# Antibody Fv substitutions against a Bacteroidota ABM domain-containing protein

Target, an ABM domain-containing protein from Bacteroidota (possibly one domain of it): MEKKVDTRGTVMAMATYKAKPGNEAALMQLVEKHLPALRELGLATDKTNYVAQAKDGTIIEVFEWTSTSAISAAHQHPAISAIWEKMILIGEFPPISTLAETQRPFPGFAMIG

Starting antibody Fv: VH: DVQLKQSGPGLVQPSQSLSITCTVSGFELEDYNMHWVRQSPGKGLEWLGVIWYDGDTPYNAAFISRLTISKDNSKSQVFFKMNSLQANDTGIYYCGRADFILRSSYWGQGTSVTVSS VL: DIQMTQTTSSLSASLGDRVTISCRASQDISNKLNWYQQKPDGTVKLLIYYADNLASGVPSRFSGSGSGTDYSLTISNLEQEDIATYFCQQSYSLPLTFGGGTKLEIK

Structure prediction before any mutation:
């Protein structure tokens, strides 16, 4: 028996991006290109995304993958990997649990974009 | 198959420019980041710069005043130009596709450059 | 800039030996450390990425280890084809920087 629990087959993503010092603007530009690249490949839905920032400057992006297999496809797609390799050199992808706001029952983040 | 083929002059006179074309096959250049590295007797391996998938080109600060990297995705070519060469620029110049997320790295055959003193 | 140091510039060993090549970064590079092999003919190949991951097509006798500032490449059961110069390279930040290389020779 399969363990399918979703009613739509899509997956909510909560991505984090933290710039290395001096690279804040460059990383924001990459974040702005990331979701459109996924959408062009059919890996993310057209539903409105949310982009916010934690107090420590970490960018949070909430968006919707078209499926769990779309996540795997992104990890293997050269165009997406090229974006991620640029991001890795100017920033980091910390676990969201490292943000101070997440230690409270009702975390909030300032909206950006 | 992935291949990076470099054109190249062997001999360059002092204060002149070096131009190398890296022609790629087996992949779409617009989807990858392309690096340039040189190897010299005095300084070993030095990273010179990268042209990102989107055309942005950060350079090593030591070379930024005289280095230009560009590309033409439709021709599958990356262009390297360095001005004002001197004797200590003698070495082997490589283009490379470094894909750590894809677990691969491909280097051109190298272009041997000699700057006569 | 992050300086990468390979204190051993050359090394001699016998076929079948186990050798270890060391690399030190001038700061913590969070395992963003690659190893490259350069054959005598100039051909360069990635062996190890992110300190301990084997690159595609690389024999399992190659392995990487380390963290923080100290990293190592180990070659077990040394073969004739392993005659090469080995370079570490940090991918933590630009500019990318390389160690000075360790030339491996077979007795």
């Amino acid at each position: 028996m399969e363990k399918k629990v979703d009613t739509r087959g899509t997956v909510m993503a909560m991505a984090t991006y933290k710039a290395k010092p001096g690279n804040e603007a460059a990383l924001m530009q990459l974040v702005e290109k990331h979701l459109p690249a996924l959408r062009e490949l059919g890996l993310a839905t057209d539903k409105t995304n949310y982009v916010a920032q934690a107090k420590d400057g970490t960018i949070i992006e909430v968006f919707e993958w078209t499926s769990t297999s779309a996540i795997s496809a992104a990890h293997q797609h050269p165009a997406i990997s090229a974006i991620w390799e640029k991001m890795i050199l100017i920033g980091e992808f910390p676990p969201i649990s490292t943000l101070a706001e997440t230690q409270r029952p009702f975390p909030g983040f300032a909206m950006i974009g | 198959d992935v291949q990076l083929k470099q054109s190249g002059p062997g001999l360059v006179q002092p204060s002149q420019s070096l131009s190398i074309t890296c022609t790629v096959s087996g992949f779409e250049l617009e989807d990858y980041n392309m690096h340039w590295v040189r190897q010299s007797p005095g300084k070993g391996l030095e990273w010179l710069g990268v042209i990102w998938y989107d055309g942005d080109t950060p350079y090593n600060a030591a070379f930024i005043s005289r280095l230009t990297i560009s590309k033409d995705n439709s021709k599958s070519q990356v262009f390297f130009k360095m001005n004002s060469l001197q004797a200590n620029d003698t070495g082997i110049y490589y283009c490379g596709r470094a894909d750590f997320i894809l677990r691969s790295s491909y280097w051109g055959q190298g272009t041997s450059v000699t700057v006569s003193s | 800039d992050i300086q990468m140091t390979q204190t051993t510039s050359s090394l001699s060993a016998s076929l079948g030996d186990r050798v270890t090549i060391s690399c030190r970064a001038s700061q913590d590079i969070s395992n963003k450390l690659n190893w490259y092999q350069q054959k005598p003919d100039g051909t360069v190949k990635l062996l190890i990425y992110y300190a301990d991951n084997l690159a595609s097509g690389v024999p399992s006798r190659f392995s990487g280890s380390g963290s923080g500032t100290d990293y190592s490449l180990t070659i077990s059961n040394l073969e004739q084809e392993d005659i090469a110069t080995y370079f570490c390279q940090q991918s933590y930040s630009l500019p990318l920087t390389f160690g000075g290389g360790t030339k491996l020779e077979i007795k």

The site was mostly helical, centred on target residues 76–89, with K20 and K33 also involved. Antibody residues carry H: (heavy chain) or L: (light chain) and are numbered sequentially along each chain; residues without a prefix are the target's. At the start, CDR-H1 lay over P78, A79 and A82, CDR-H2 faced K33, I83, K86 and L89, and CDR-H3 sat around S81 and E85. The light chain reached K20 and I88.

All structures and outcomes here were predicted by computation, and none was checked in the laboratory. Each variant was compared with the parent sequence, meaning the best design up to that point.

1. H:D99→N with H:F100→Y was predicted to strengthen binding, and this variant became the parent sequence. H:D99 had held a negative charge close to E85, whereas the neutral asparagine hydrogen-bonded to S81. The tyrosine kept the backbone hydrogen bond to E85 and also rested against that residue. Relief of charge repulsion is a plausible explanation, though neither substitution was tried alone.

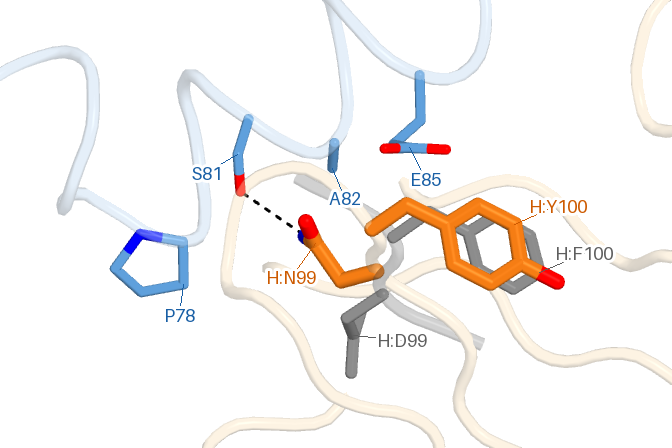
H:D99→N and H:F100→Y near P78, S81, A82 and E85, with old side chains in gray, new ones in orange and target residues in blue. Only one of the repeated predictions is pictured each time, with dashes for its possible hydrogen bonds; only those that persist from model to model count as bonds in the text.

2. H:Y32→M and H:D56→Y together were predicted to weaken binding greatly and were dropped. H:Y32 had lain against P78, and H:D56 had formed a salt bridge with K86. The variant could not be placed reliably on the target. Losing either the ring against the proline or the charge pair could have been responsible.

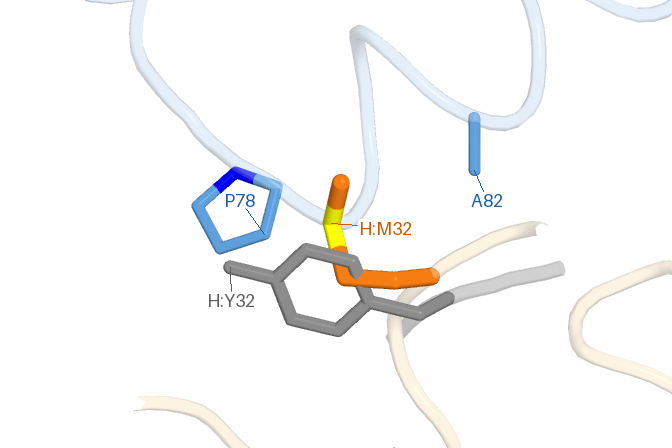
H:Y32→M beside P78 and A82.

3. With H:W52→Y and L:Y50→G, predicted binding was sharply reduced, so the parent sequence stayed. The tryptophan had covered K86 and L89, and L:Y50 had hydrogen-bonded to E85. No dependable complex emerged. Tyrosine offers less nonpolar surface than tryptophan, and glycine has no side chain to reach E85, so both may have contributed.

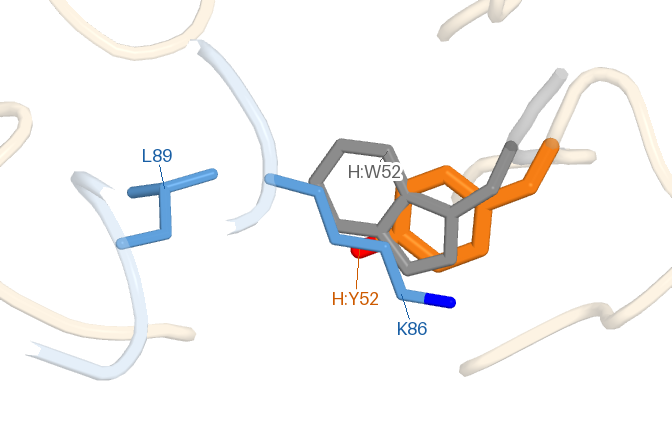
H:W52→Y near K86 and L89, with the variant overlaid on the earlier design's pose.

4. The combination of H:D31→Y, H:Y100→R and L:Y92→I was predicted to be very harmful and was discarded. In the parent sequence, H:D31 touched P78 and A79, and H:Y100 lay against E85. L:Y92 made a backbone hydrogen bond to K20 and a hydrogen bond to E92. With three separate parts of the interface altered and the resulting binding mode uncertain, no single cause stood out.

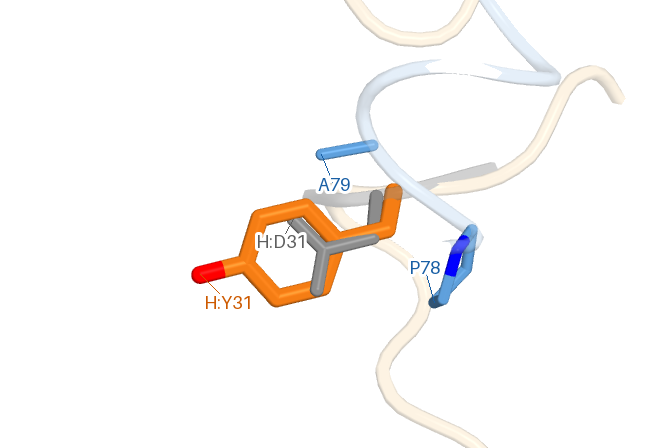
H:D31→Y next to P78 and A79.

5. H:Y32→I plus H:N99→E was predicted to diminish binding and was not kept. The isoleucine lost steady contact with the target, and the glutamate only grazed S81, where asparagine had made a hydrogen bond. H:N33 and H:H35 gained hydrogen bonds to E85, but the H:D54–K33 salt bridge and the backbone bond from H:Y100 to E85 disappeared. Returning an acid to the neighbourhood of E85 may have unsettled the loop, although the lost ring at H:32 could also have mattered.

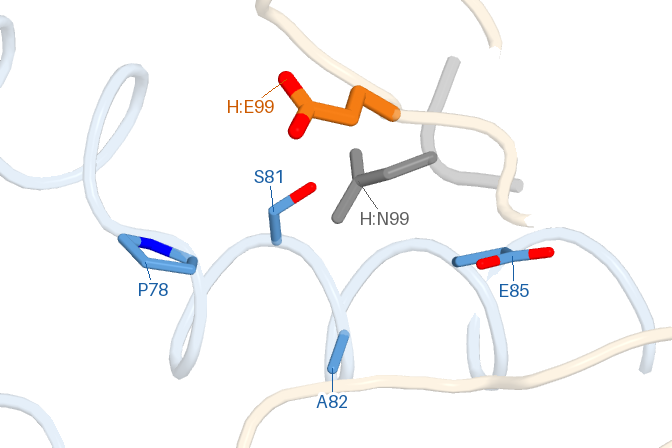
H:N99→E among P78, S81, A82 and E85.

6. H:D31→E and H:Y53→R were predicted to weaken binding severely, leaving the parent sequence in place. H:D31 had touched P78 and A79, while H:Y53 had rested on nonpolar A82 and I83. The variant found no convincing position on the target. Arginine was probably a poor match for a hydrophobic patch flanked by K33 and K86, but its effect was not separated from that of the longer acid.

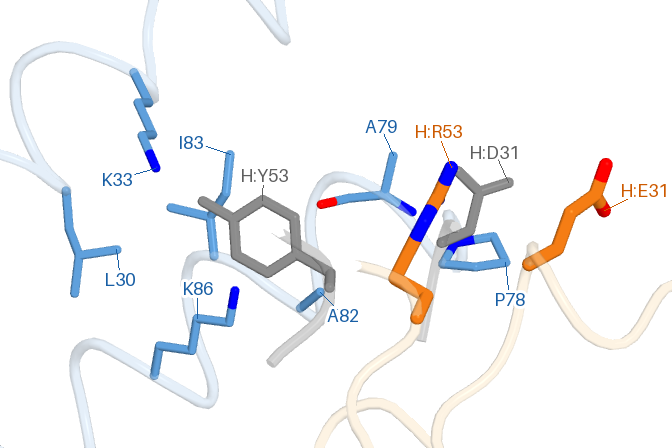
H:Y53→R and H:D31→E with L30, K33, P78, A79, A82, I83 and K86.

7. For H:N33→H with H:Y53→F, predicted binding was improved, and both were carried forward. Like the asparagine, the histidine lay against A82 and hydrogen-bonded to its backbone. The phenylalanine kept A82 and I83 and additionally reached L30, while H:Y100 lost its packing against E85. A ring without a hydroxyl may have suited the nonpolar patch better, though the gain belonged to the pair.

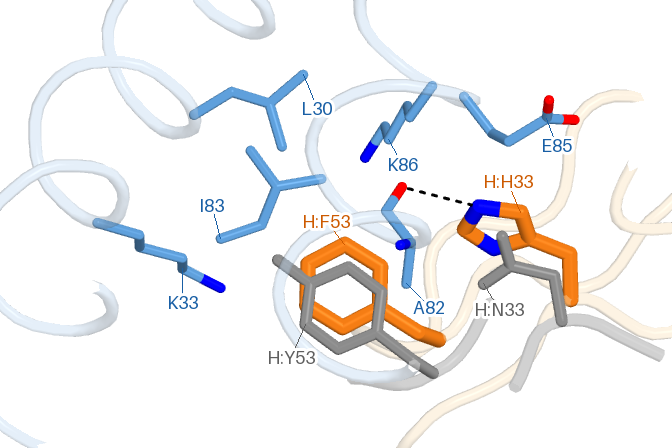
H:Y53→F and H:N33→H with L30, K33, A82, I83, E85 and K86.

8. Introducing H:D31→K and L:Y92→N was predicted to diminish binding drastically, and neither was retained. The old residues had contacted P78 and A79 (H:D31) and K20 (L:Y92), but the variant's placement was too uncertain to describe. Because the bond to K20 came from the backbone, which any residue can supply, the contacts did not readily explain the result.

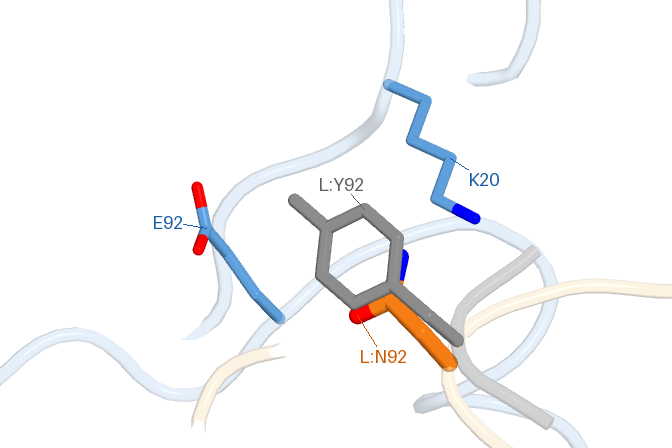
L:Y92→N near K20 and E92.

9. H:I101→L together with L:L94→F was predicted to be highly harmful and was set aside. H:I101 had nestled among H75, S81, W84 and E85, with a backbone hydrogen bond to E85, and L:L94 had touched L89. No reliable complex was obtained. Both substitutions preserved hydrophobic character, which suggested that shape mattered at one or both positions.

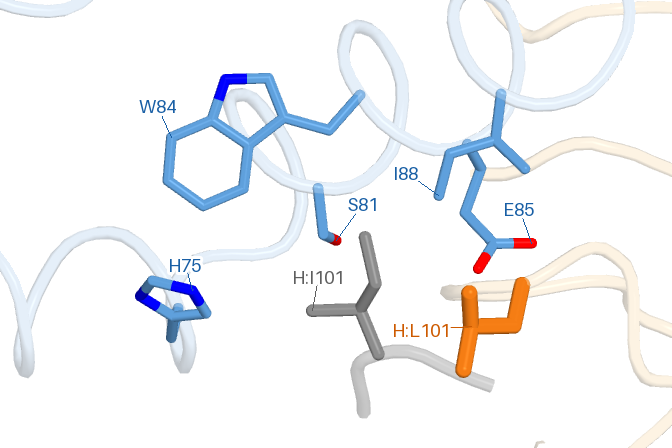
H:I101→L among H75, S81, W84, E85 and I88, with the variant overlaid on the earlier design's pose.

10. L:S93→V and L:L96→F were predicted to weaken binding, so the parent sequence was kept. The valine, like the serine, only brushed K20 and L89, whereas the phenylalanine made fuller contact with L89 than the leucine had. However, E85 lost its hydrogen bonds to L:Y50 and the H:I101 backbone. The added bulk may have shifted the interface, gaining nonpolar contact at the expense of polar bonds.

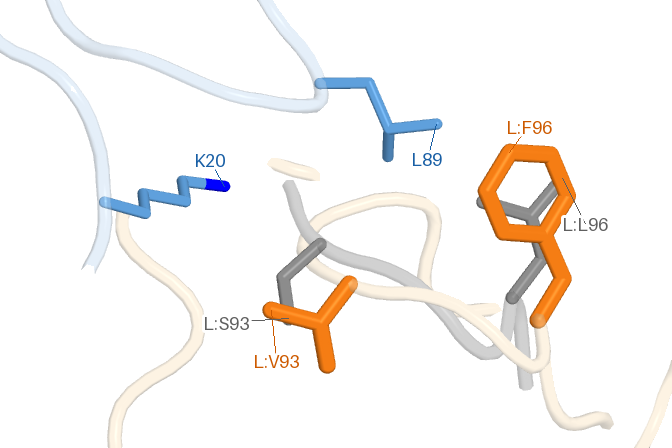
L:S93→V and L:L96→F beside K20 and L89.

11. The set H:D31→N, H:A98→P and L:Y92→K was predicted to boost binding and formed the new parent sequence. The asparagine still touched P78 and A79, and the lysine kept the backbone hydrogen bond to K20. The proline made no steady contact where alanine had skimmed E85, and L:Y50 lost its hydrogen bond to E85. These contacts did not account for the gain. Proline may have stiffened CDR-H3, or the more positive charge may have suited E85 and E92.

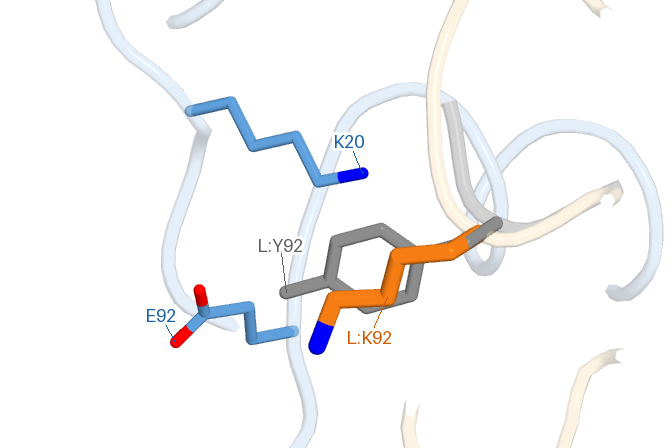
L:Y92→K near K20 and E92.

12. With H:H33→M, L:S91→F and L:L94→V, predicted binding was greatly reduced, and the variant was abandoned. Previously H:H33 had hydrogen-bonded to the A82 backbone, L:L94 had rested on L89, and L:S91 had lightly touched L89. The new complex could not be modelled with confidence. Methionine cannot replace the histidine's side-chain hydrogen bond, and the light-chain size changes may also have spoiled the fit around L89.

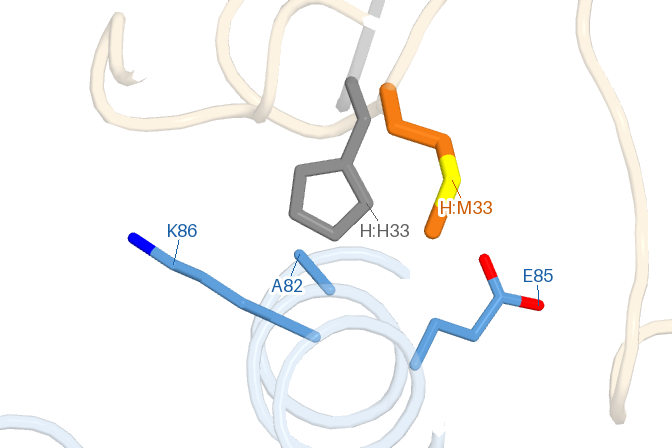
H:H33→M with A82, E85 and K86.

13. H:N31→R with H:I101→V was predicted to be harmful and was not adopted. The arginine stayed on P78 but no longer touched A79. The valine retained the isoleucine's partners, including the backbone bond to E85, though with one carbon fewer it may have filled the space less well. Either small loss could explain the result.

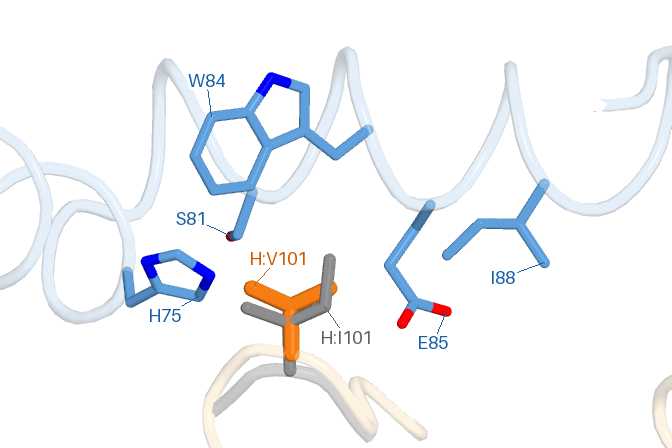
H:I101→V among H75, S81, W84, E85 and I88.

14. H:Y32→I, H:Y100→R and H:L102→F were predicted to weaken binding substantially, and the parent sequence stood. The isoleucine again lacked steady contact, with H:F27 now meeting P78. The arginine lost the backbone bond to E85 and only skirted S81 and E85, while the phenylalanine touched H75 in place of Q76 and S81. H:N99 also lost its bond to S81, and H:I101 left H75, suggesting that CDR-H3 as a whole had been displaced.

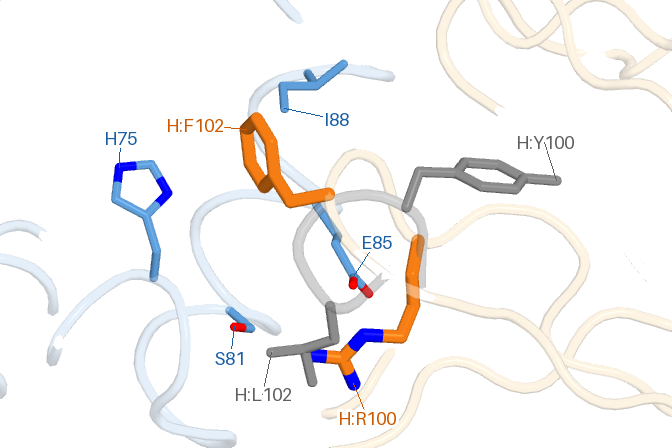
H:L102→F and H:Y100→R near H75, S81, E85 and I88, with the old binder overlaid on the new pose.

15. After L:Y50→N and L:K92→R, predicted binding was essentially unchanged, and the parent sequence was retained. L:Y50 by then only brushed E85 and I88, so the asparagine's lack of contact probably cost little. The arginine kept the backbone bond to K20 and gained a salt bridge with E92, but also brought its charge close to that of K20. Attraction and repulsion may have cancelled.

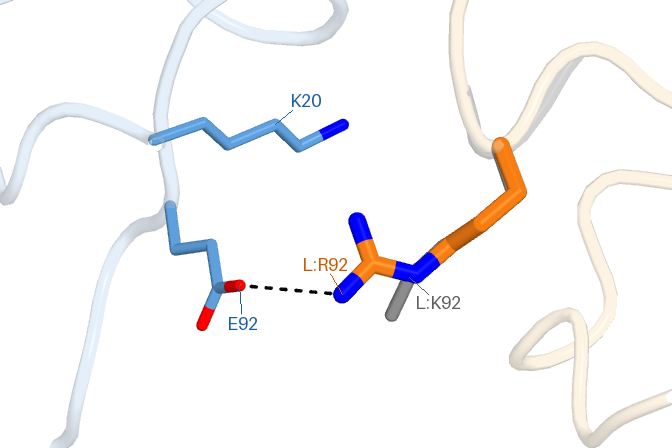
L:K92→R near K20 and E92.

16. Pairing H:D56→R with H:Y100→R was predicted to diminish binding steeply, and both were rejected. H:D56 had been salt-bridged to K86, and H:Y100 had bonded to E85 through its backbone. The variant had no well-defined binding mode. Charge reversal opposite K86 was a likely liability, but every variant carrying H:R100 also did very poorly.

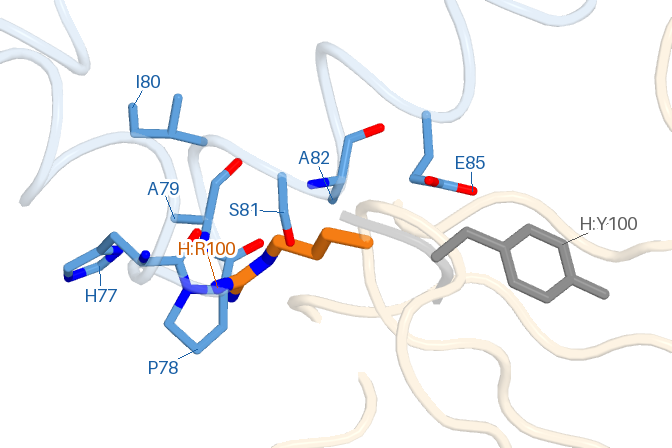
H:Y100→R beside target residues H77–A82 and E85, with the variant overlaid on the earlier design's pose.

The best design was variant 11, which combined H:D31→N, H:N33→H, H:Y53→F, H:A98→P, H:D99→N, H:F100→Y and L:Y92→K. It was predicted to bind far better than the starting Fv, with a confidently modelled interface.

Final sequence: VH: DVQLKQSGPGLVQPSQSLSITCTVSGFELENYHMHWVRQSPGKGLEWLGVIWFDGDTPYNAAFISRLTISKDNSKSQVFFKMNSLQANDTGIYYCGRPNYILRSSYWGQGTSVTVSS VL: DIQMTQTTSSLSASLGDRVTISCRASQDISNKLNWYQQKPDGTVKLLIYYADNLASGVPSRFSGSGSGTDYSLTISNLEQEDIATYFCQQSKSLPLTFGGGTKLEIK

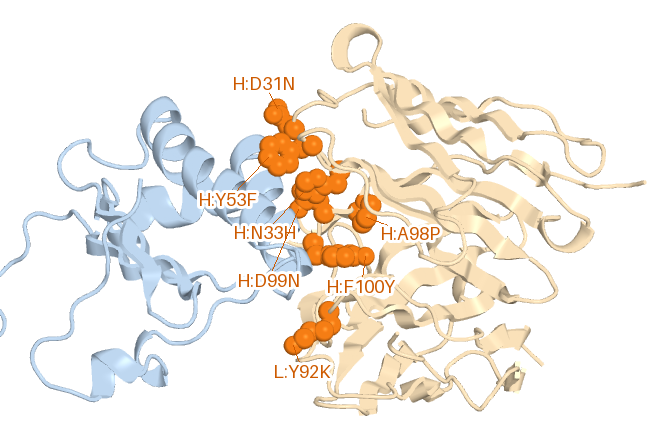
The whole final complex, with the target in pale blue, the binder in pale orange and side chains that differ from the start as orange spheres.

Overall, the predictions favored an interface carried by the heavy chain, although substitutions always came in groups and single-position preferences remain inferences. CDR-H3 did best with a neutral hydrogen-bonding residue at H:99 for S81, tyrosine at H:100, isoleucine at H:101 against H75 and W84, and leucine at H:102. Backbone bonds from H:100 and H:101 held E85. In CDR-H1, the favored residues were a compact polar one at H:31, tyrosine at H:32 over P78, and a donor to the A82 backbone at H:33. CDR-H2 supplied tryptophan at H:52 against K86 and L89, a nonpolar ring at H:53 for L30, A82 and I83, and acids at H:54 and H:56 for K86. In the light chain, leucine at L:94 met L89, and lysine or arginine at L:92 preserved the backbone bond to K20.

The predictions argued against an acid at H:99, arginine at H:53, H:56 or H:100, and long or bulky side chains at H:31. Variants that removed the H:32 ring, reshaped H:101 or added light-chain bulk around L89 also fared worse.